Biochemist: The target is the BRCT domain of Drosophila melanogaster replication factor C subunit 1: GSPDCLSGLTFVVTGVLESMEREEAESVIKEYGGKVMTVVGKKLKYLVVGEEAGPKKLAVAEELNIPILSEDGLFDLIREKSGIAKQVKEE

The starting nanobody, numbered sequentially along its chain, is: AVQLQASGGGFVQPGGSLRLSCAASGFYIHLYNSGWFRQAPGKEREFVSAIKAFTGRTYYADSVKGRFTISRDNSKNTVYLQMNSLRAEDTATYYCAATSSSSLAEESFGYWGQGTQVTVSS

Predicted complex (target, then binder):
């Protein structure tokens, strides 16, 4: 893989994720070179949102135009930064 | 080019073992959910086993639990299916597949390899 593909990017994880615990998602982010933060502010690059995400964090992210990612969106970001196709047509 | 290439099939007697390999090229397999499906003649394709992207959690159809083991070697960009205690009903074409979707439903898989034939017969 590309262990530094998220280098320079900062993330907050909020809410309940579908396939993993919040701490597991944070570990994946760190494994690929990203930095996990606790506060949504101007320096935040992405907010990762699961079910029942904190309404204050969502509101601040919208006000500051911080991109919001689902769990699948986080995984897609890692795939994109590592190169390679997301999906191949069946033949 | 993005490819999945399944291999390792063959002819084996009941009780025997085979190891299937699914080599990925053009993408990093561990970033995708991947797994194995099989189709016997005249039957619909059915789920066999899967391994989740990132965490590596494994899933098995009830019919193969305890006999088959899925694994992944990221350095070789390959997913394996170790099949032990094979039975006649395991005879099928085995397909490896991958998906970017969090769902493991068959229709969610967009990457498919060519099949490899497994024949279990005395």

Structural biologist: All the structures and binding changes here are computed rather than measured.

Biochemist: Would you keep a mutant with F27L, L31R and S100D, or drop it?

Structural biologist: Drop it; predicted binding suffers. In the starting binder, Phe27 grazes target Ile84, Leu31 rests against target Tyr32 and Arg79, and Ser100 hydrogen-bonds to target Arg79 and Gln87. The mutant cannot be placed reliably. An arginine beside Arg79 might be repelled, but no single swap can be blamed.

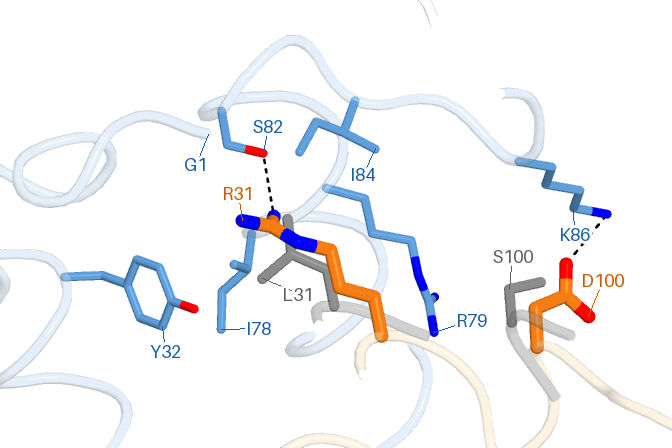
L31R and S100D, with old side chains gray and new ones orange, among blue target residues including Tyr32 and Arg79. Throughout, dashed lines are the polar contacts of just the one model drawn; some don't hold up in repeat predictions, and the text doesn't count them.

Biochemist: What happens to binding if we go with L31V and S102K?

Structural biologist: It is predicted to improve, making this the current lead. The smaller Val31 preserves leucine's packing and backbone hydrogen bond to target Arg79. Where binder Ser102 hydrogen-bonds to target Glu18, Lys102 forms salt bridges with Glu18 and Asp72. Matching that acidic patch plausibly helps, though the swaps come together.

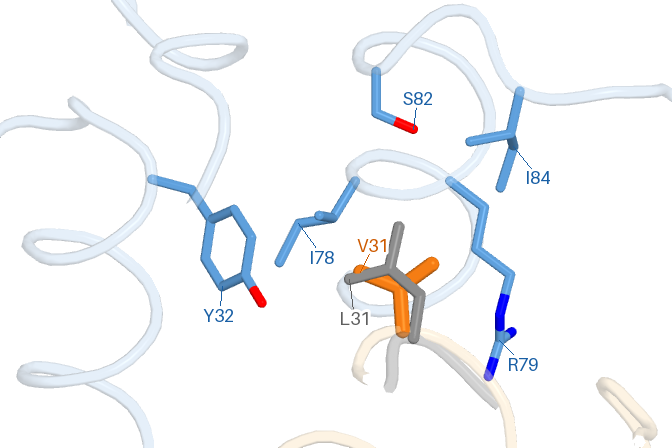
L31V beside target Tyr32, Ile78 and Arg79.

Biochemist: What's H30Q likely to do to binding?

Structural biologist: Enhance it greatly, the prediction says, so it joins the current lead. Binder His30 lies against target Ser2 and Tyr32 but hydrogen-bonds only to the tyrosine. Glutamine bonds to both, perhaps because its flexible amide finds better geometry. Framework Asn74 also gains a backbone hydrogen bond with target Gly1, while binder Tyr28 leaves target Ile84.

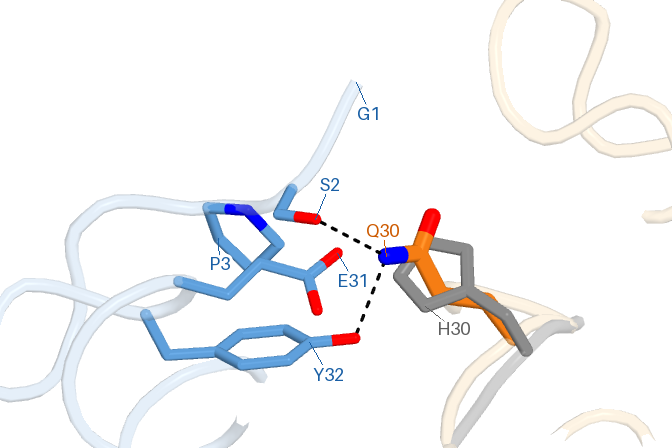
H30Q with target Ser2, Glu31 and Tyr32.

Biochemist: Would you keep V31G or drop it?

Structural biologist: Drop it; modelled binding suffers badly, and no dependable pose emerges. Glycine removes the side chain that sits against target Tyr32 and Arg79, and may also make CDR1 too flexible.

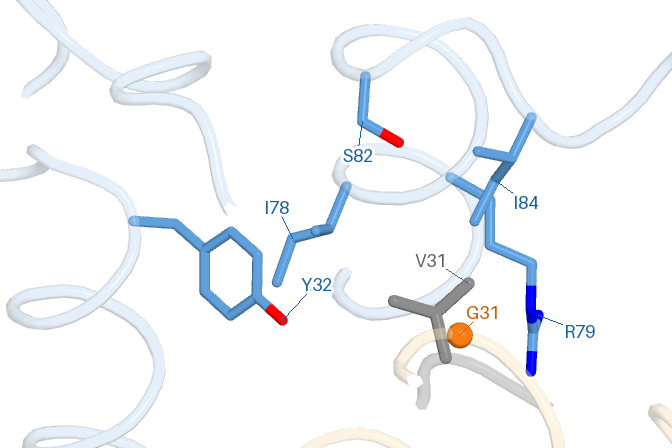
V31G near target Tyr32, Ile78 and Arg79.

Biochemist: What happens with Q30H, V31L and G110D?

Structural biologist: Predicted binding gets much weaker. The pose moves, binder His30 lacks the bond to target Ser2, and binder Asn74 loses target Gly1. Leu31 adds contact with target Ile78, while binder position 110 has no lasting contact before or after. The loss fits glutamine's earlier advantage, though the other swaps may contribute.

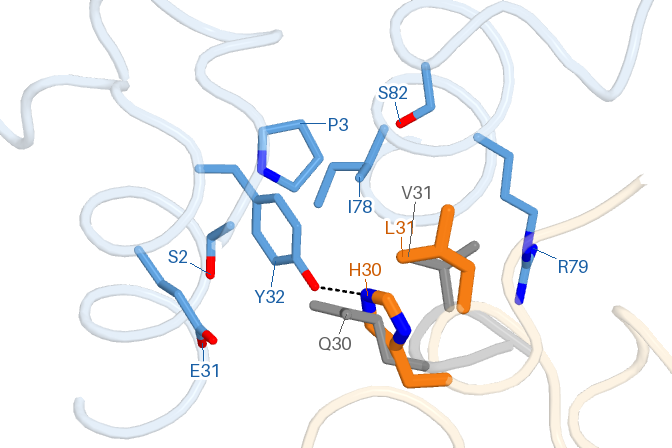
V31L and Q30H with target Ser2, Tyr32, Ile78 and Arg79.

Biochemist: What's Y32E, at the binder's own Tyr32, likely to do?

Structural biologist: Likely diminish binding, by the prediction. The tyrosine leans on target Arg79. Glutamate keeps that contact, adds a salt bridge to it and hydrogen-bonds to the backbone of target Ile84. However, binder Gln30 loses its bond to target Tyr32, and binder Asn74 its bond to Gly1. Those losses may outweigh the attractive charge pair.

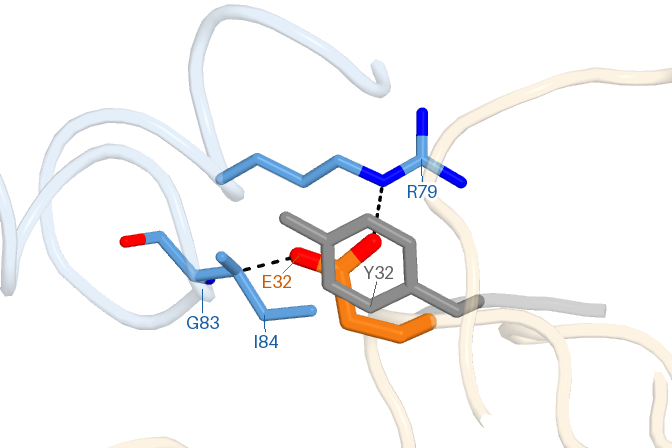
Y32E beside target Arg79, Gly83 and Ile84.

Biochemist: Is Y28M one to keep or drop?

Structural biologist: Drop it; computed binding falls sharply. Tyr28, in CDR1, spans target Pro3 and Ser82, whereas methionine touches only Pro3. The binder shifts and loses its hydrogen bonds to target Gly1 and Ser2, suggesting that the ring helps seat the loop.

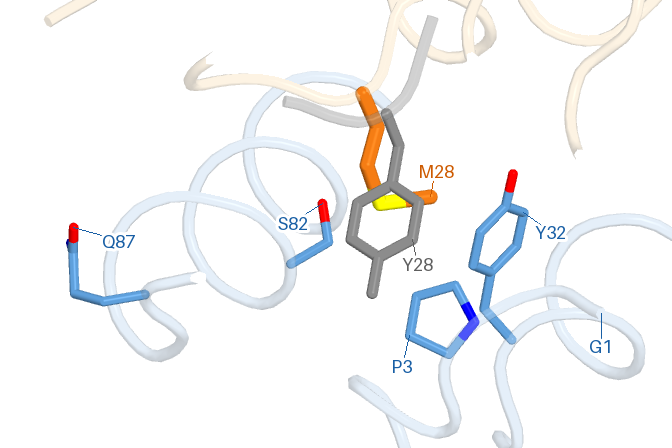
Y28M with target Gly1, Pro3 and Ser82.

Biochemist: What happens if we go with Y32I?

Structural biologist: Binding is predicted to get much weaker. Isoleucine gives up the packing against target Arg79 and only brushes Ile84. The bonds from binder Gln30 to target Tyr32 and from binder Asn74 to target Gly1 also go. A short, branched side chain probably cannot cover the arginine as a flat ring does.

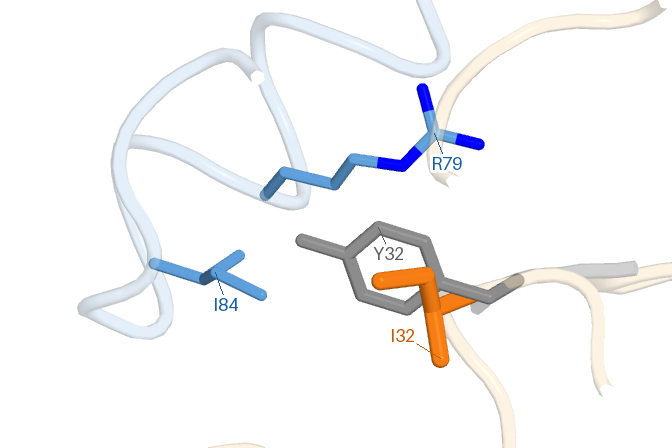
Y32I near target Arg79 and Ile84.

Biochemist: What are Y28L, Q30E and V31L likely to do together?

Structural biologist: They are expected to diminish binding greatly. Binder Leu28 keeps target Pro3 but trades Ser82 for Ile84, and Leu31 makes the same contacts as valine. Glu30 retains glutamine's hydrogen bonds but brings a negative charge close to target Glu31. The pose changes too. Repulsion and the missing ring are both plausible causes.

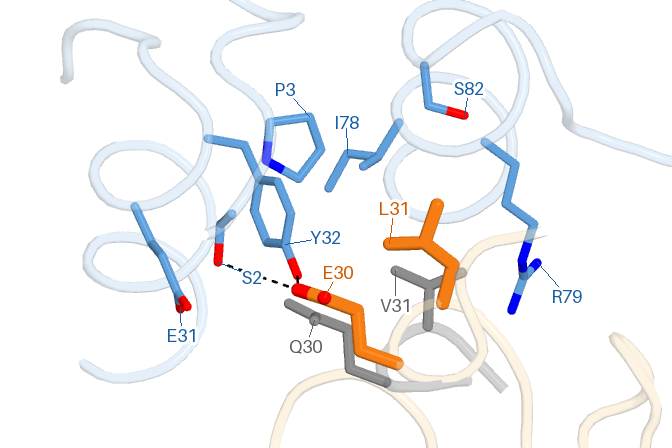
V31L and Q30E with target Ser2, Glu31, Tyr32 and Arg79.

Biochemist: Would you keep a mutant carrying Q30L, Y32W and K102Y?

Structural biologist: Drop it; predicted binding suffers heavily, and its placement is uncertain. Leucine cannot make glutamine's side-chain hydrogen bonds to target Ser2 and Tyr32, and tyrosine lacks lysine's charge for target Glu18 and Asp72. Either might matter, and the tryptophan's part cannot be separated.

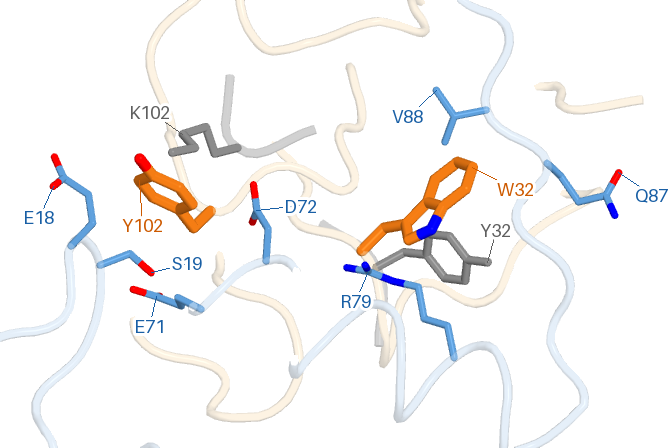
K102Y and Y32W with target Glu18, Asp72, Arg79 and Gln87.

Biochemist: What happens to binding with Y32W and R57K?

Structural biologist: Nothing really; the prediction is roughly unchanged, so the current lead stays. Binder Trp32 keeps target Arg79 and extends to Ile84, Lys86 and Gln87, while CDR3 gains hydrogen bonds to Gln87. Position 57, in CDR2, has no stable contact either way. The contacts don't explain why this brings no gain.

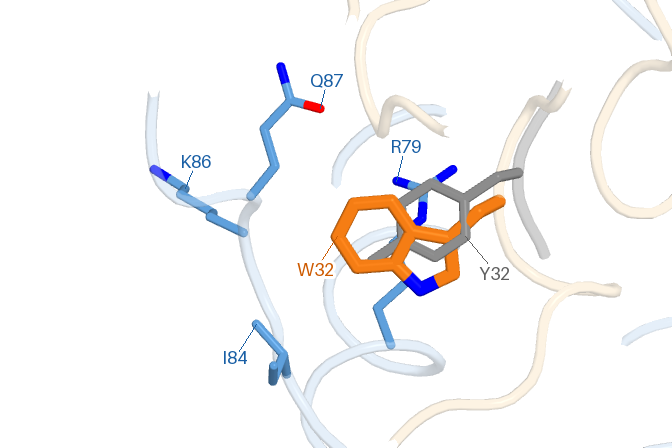
Y32W among target Arg79, Ile84, Lys86 and Gln87.

Biochemist: What are Y28W, F54P and S100M likely to do?

Structural biologist: Diminish predicted binding severely, leaving no trustworthy pose. Phe54, in CDR2, nestles among target Val28, Tyr32, Phe75 and Ile78, a hydrophobic patch on the helices. Proline probably leaves it uncovered and may distort the loop. The bulkier residues at binder positions 28 and 100 could also fit poorly.

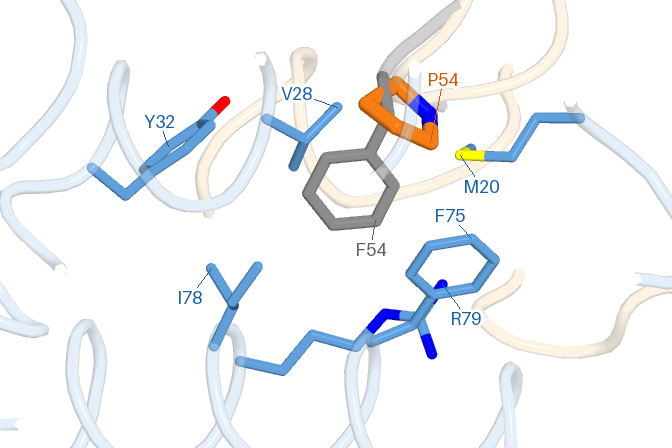
F54P laid onto the earlier design's pose, with target Val28, Tyr32, Phe75 and Ile78.

Biochemist: Keep or drop F54L with S100D?

Structural biologist: Drop it; modelled binding is far weaker, with no reliable structure. Leucine is hydrophobic but may cover that patch less well than a ring. Aspartate also replaces binder Ser100, which sits against target Arg79, so the blame stays unresolved.

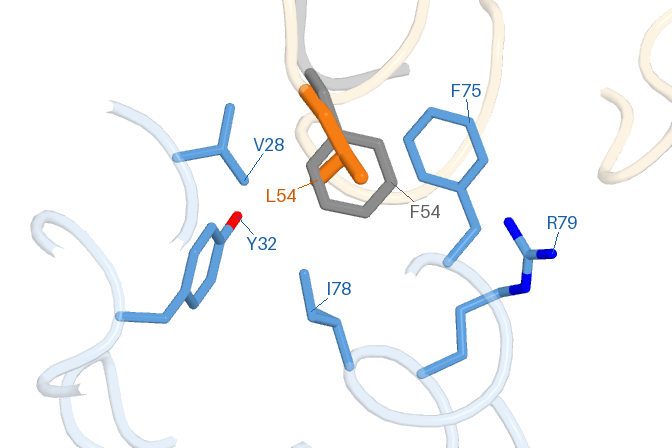
F54L with target Val28, Tyr32, Phe75 and Ile78.

Biochemist: What happens if we go with Y28K and Q30Y?

Structural biologist: Computed binding gets much weaker, and the new contacts are uncertain. The binder loses its ring against target Pro3 and Ser82 and its amide between target Ser2 and Tyr32. Presumably the flexible charge, the bulky ring or both substitute poorly.

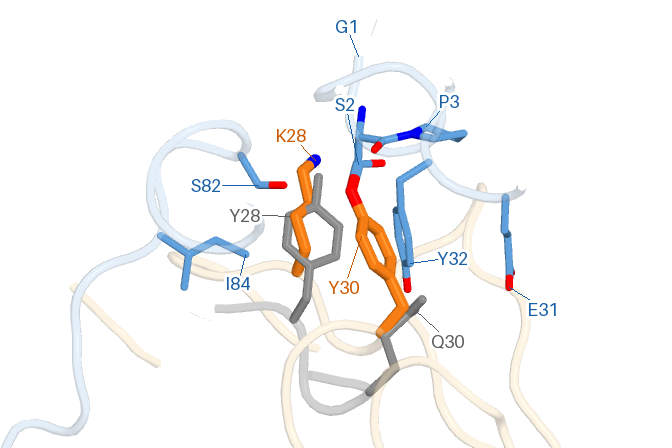
Q30Y and Y28K near target Ser2, Pro3, Tyr32 and Ser82.

Biochemist: What's Y28T likely to do?

Structural biologist: Diminish binding greatly, according to the prediction, which settles on no clear pose. Threonine keeps a hydroxyl but is probably too short to span target Pro3 and Ser82. As with methionine, this points to tyrosine's shape.

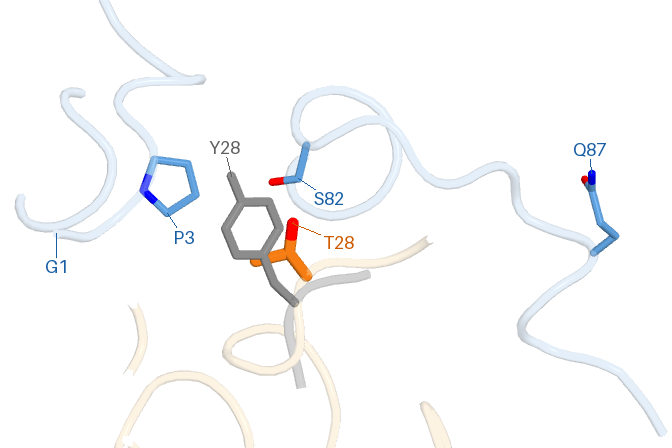
Y28T beside target Pro3 and Ser82.

Biochemist: Would you keep Y32W, S34A and K52L, or drop them?

Structural biologist: Keep them; predicted binding improves. Binder Trp32 holds on to target Arg79 and adds Gln87, and binder Val31 now reaches target Ile78. Positions 34 in CDR1 and 52 in CDR2 make no persistent target contact before or after. Since Y32W brings no gain alongside R57K, these swaps may help indirectly by shaping the loops, but none is isolated.

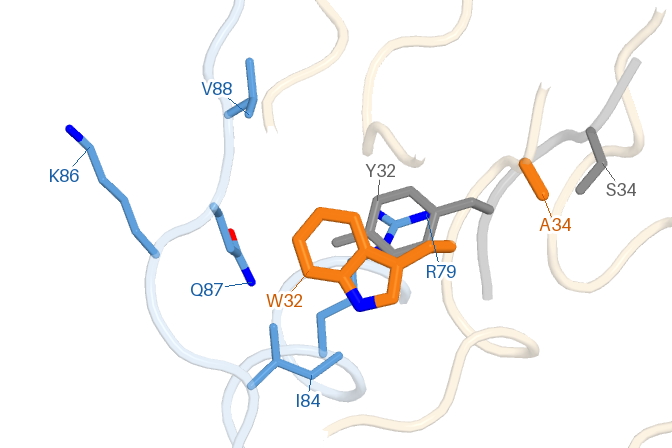
Y32W and S34A with target Arg79, Ile84 and Gln87.

Biochemist: Which design comes out best?

Structural biologist: That one, predicted to bind far better than the start. It carries H30Q, L31V, Y32W, S34A, K52L and S102K: AVQLQASGGGFVQPGGSLRLSCAASGFYIQVWNAGWFRQAPGKEREFVSAILAFTGRTYYADSVKGRFTISRDNSKNTVYLQMNSLRAEDTATYYCAATSSKSLAEESFGYWGQGTQVTVSS

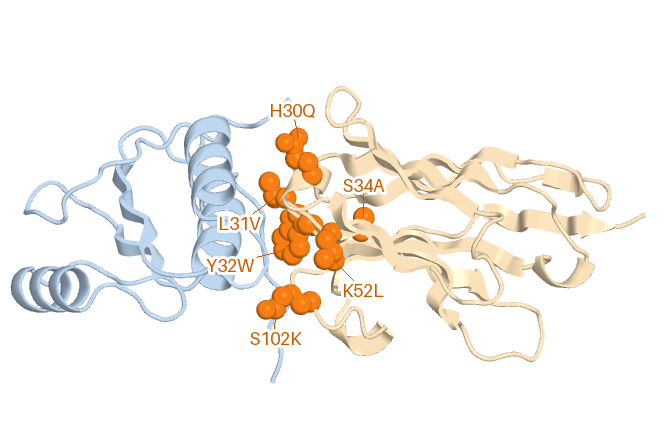
The final complex, with the target pale blue, the binder pale orange and side chains that differ from the start as orange spheres.

Biochemist: So what does this target want from a binder?

Structural biologist: In CDR1, the predictions favor tyrosine at 28 across target Pro3 and Ser82, a neutral amide at 30 bonding to target Ser2 and Tyr32, a compact hydrophobic side chain at 31, and an aromatic ring at 32 against target Arg79. On the evidence of combined swaps only, they also favor binder Phe54 on the hydrophobic patch, a small Ser100 beside target Arg79, and a positive charge at 102 facing target Glu18 and Asp72.

They argue against replacing binder Tyr28, against glycine at 31, and against isoleucine or glutamate at 32, even though the glutamate makes a salt bridge. Less certainly, they disfavor an acid at binder position 30 or 100, and removing the ring at 54.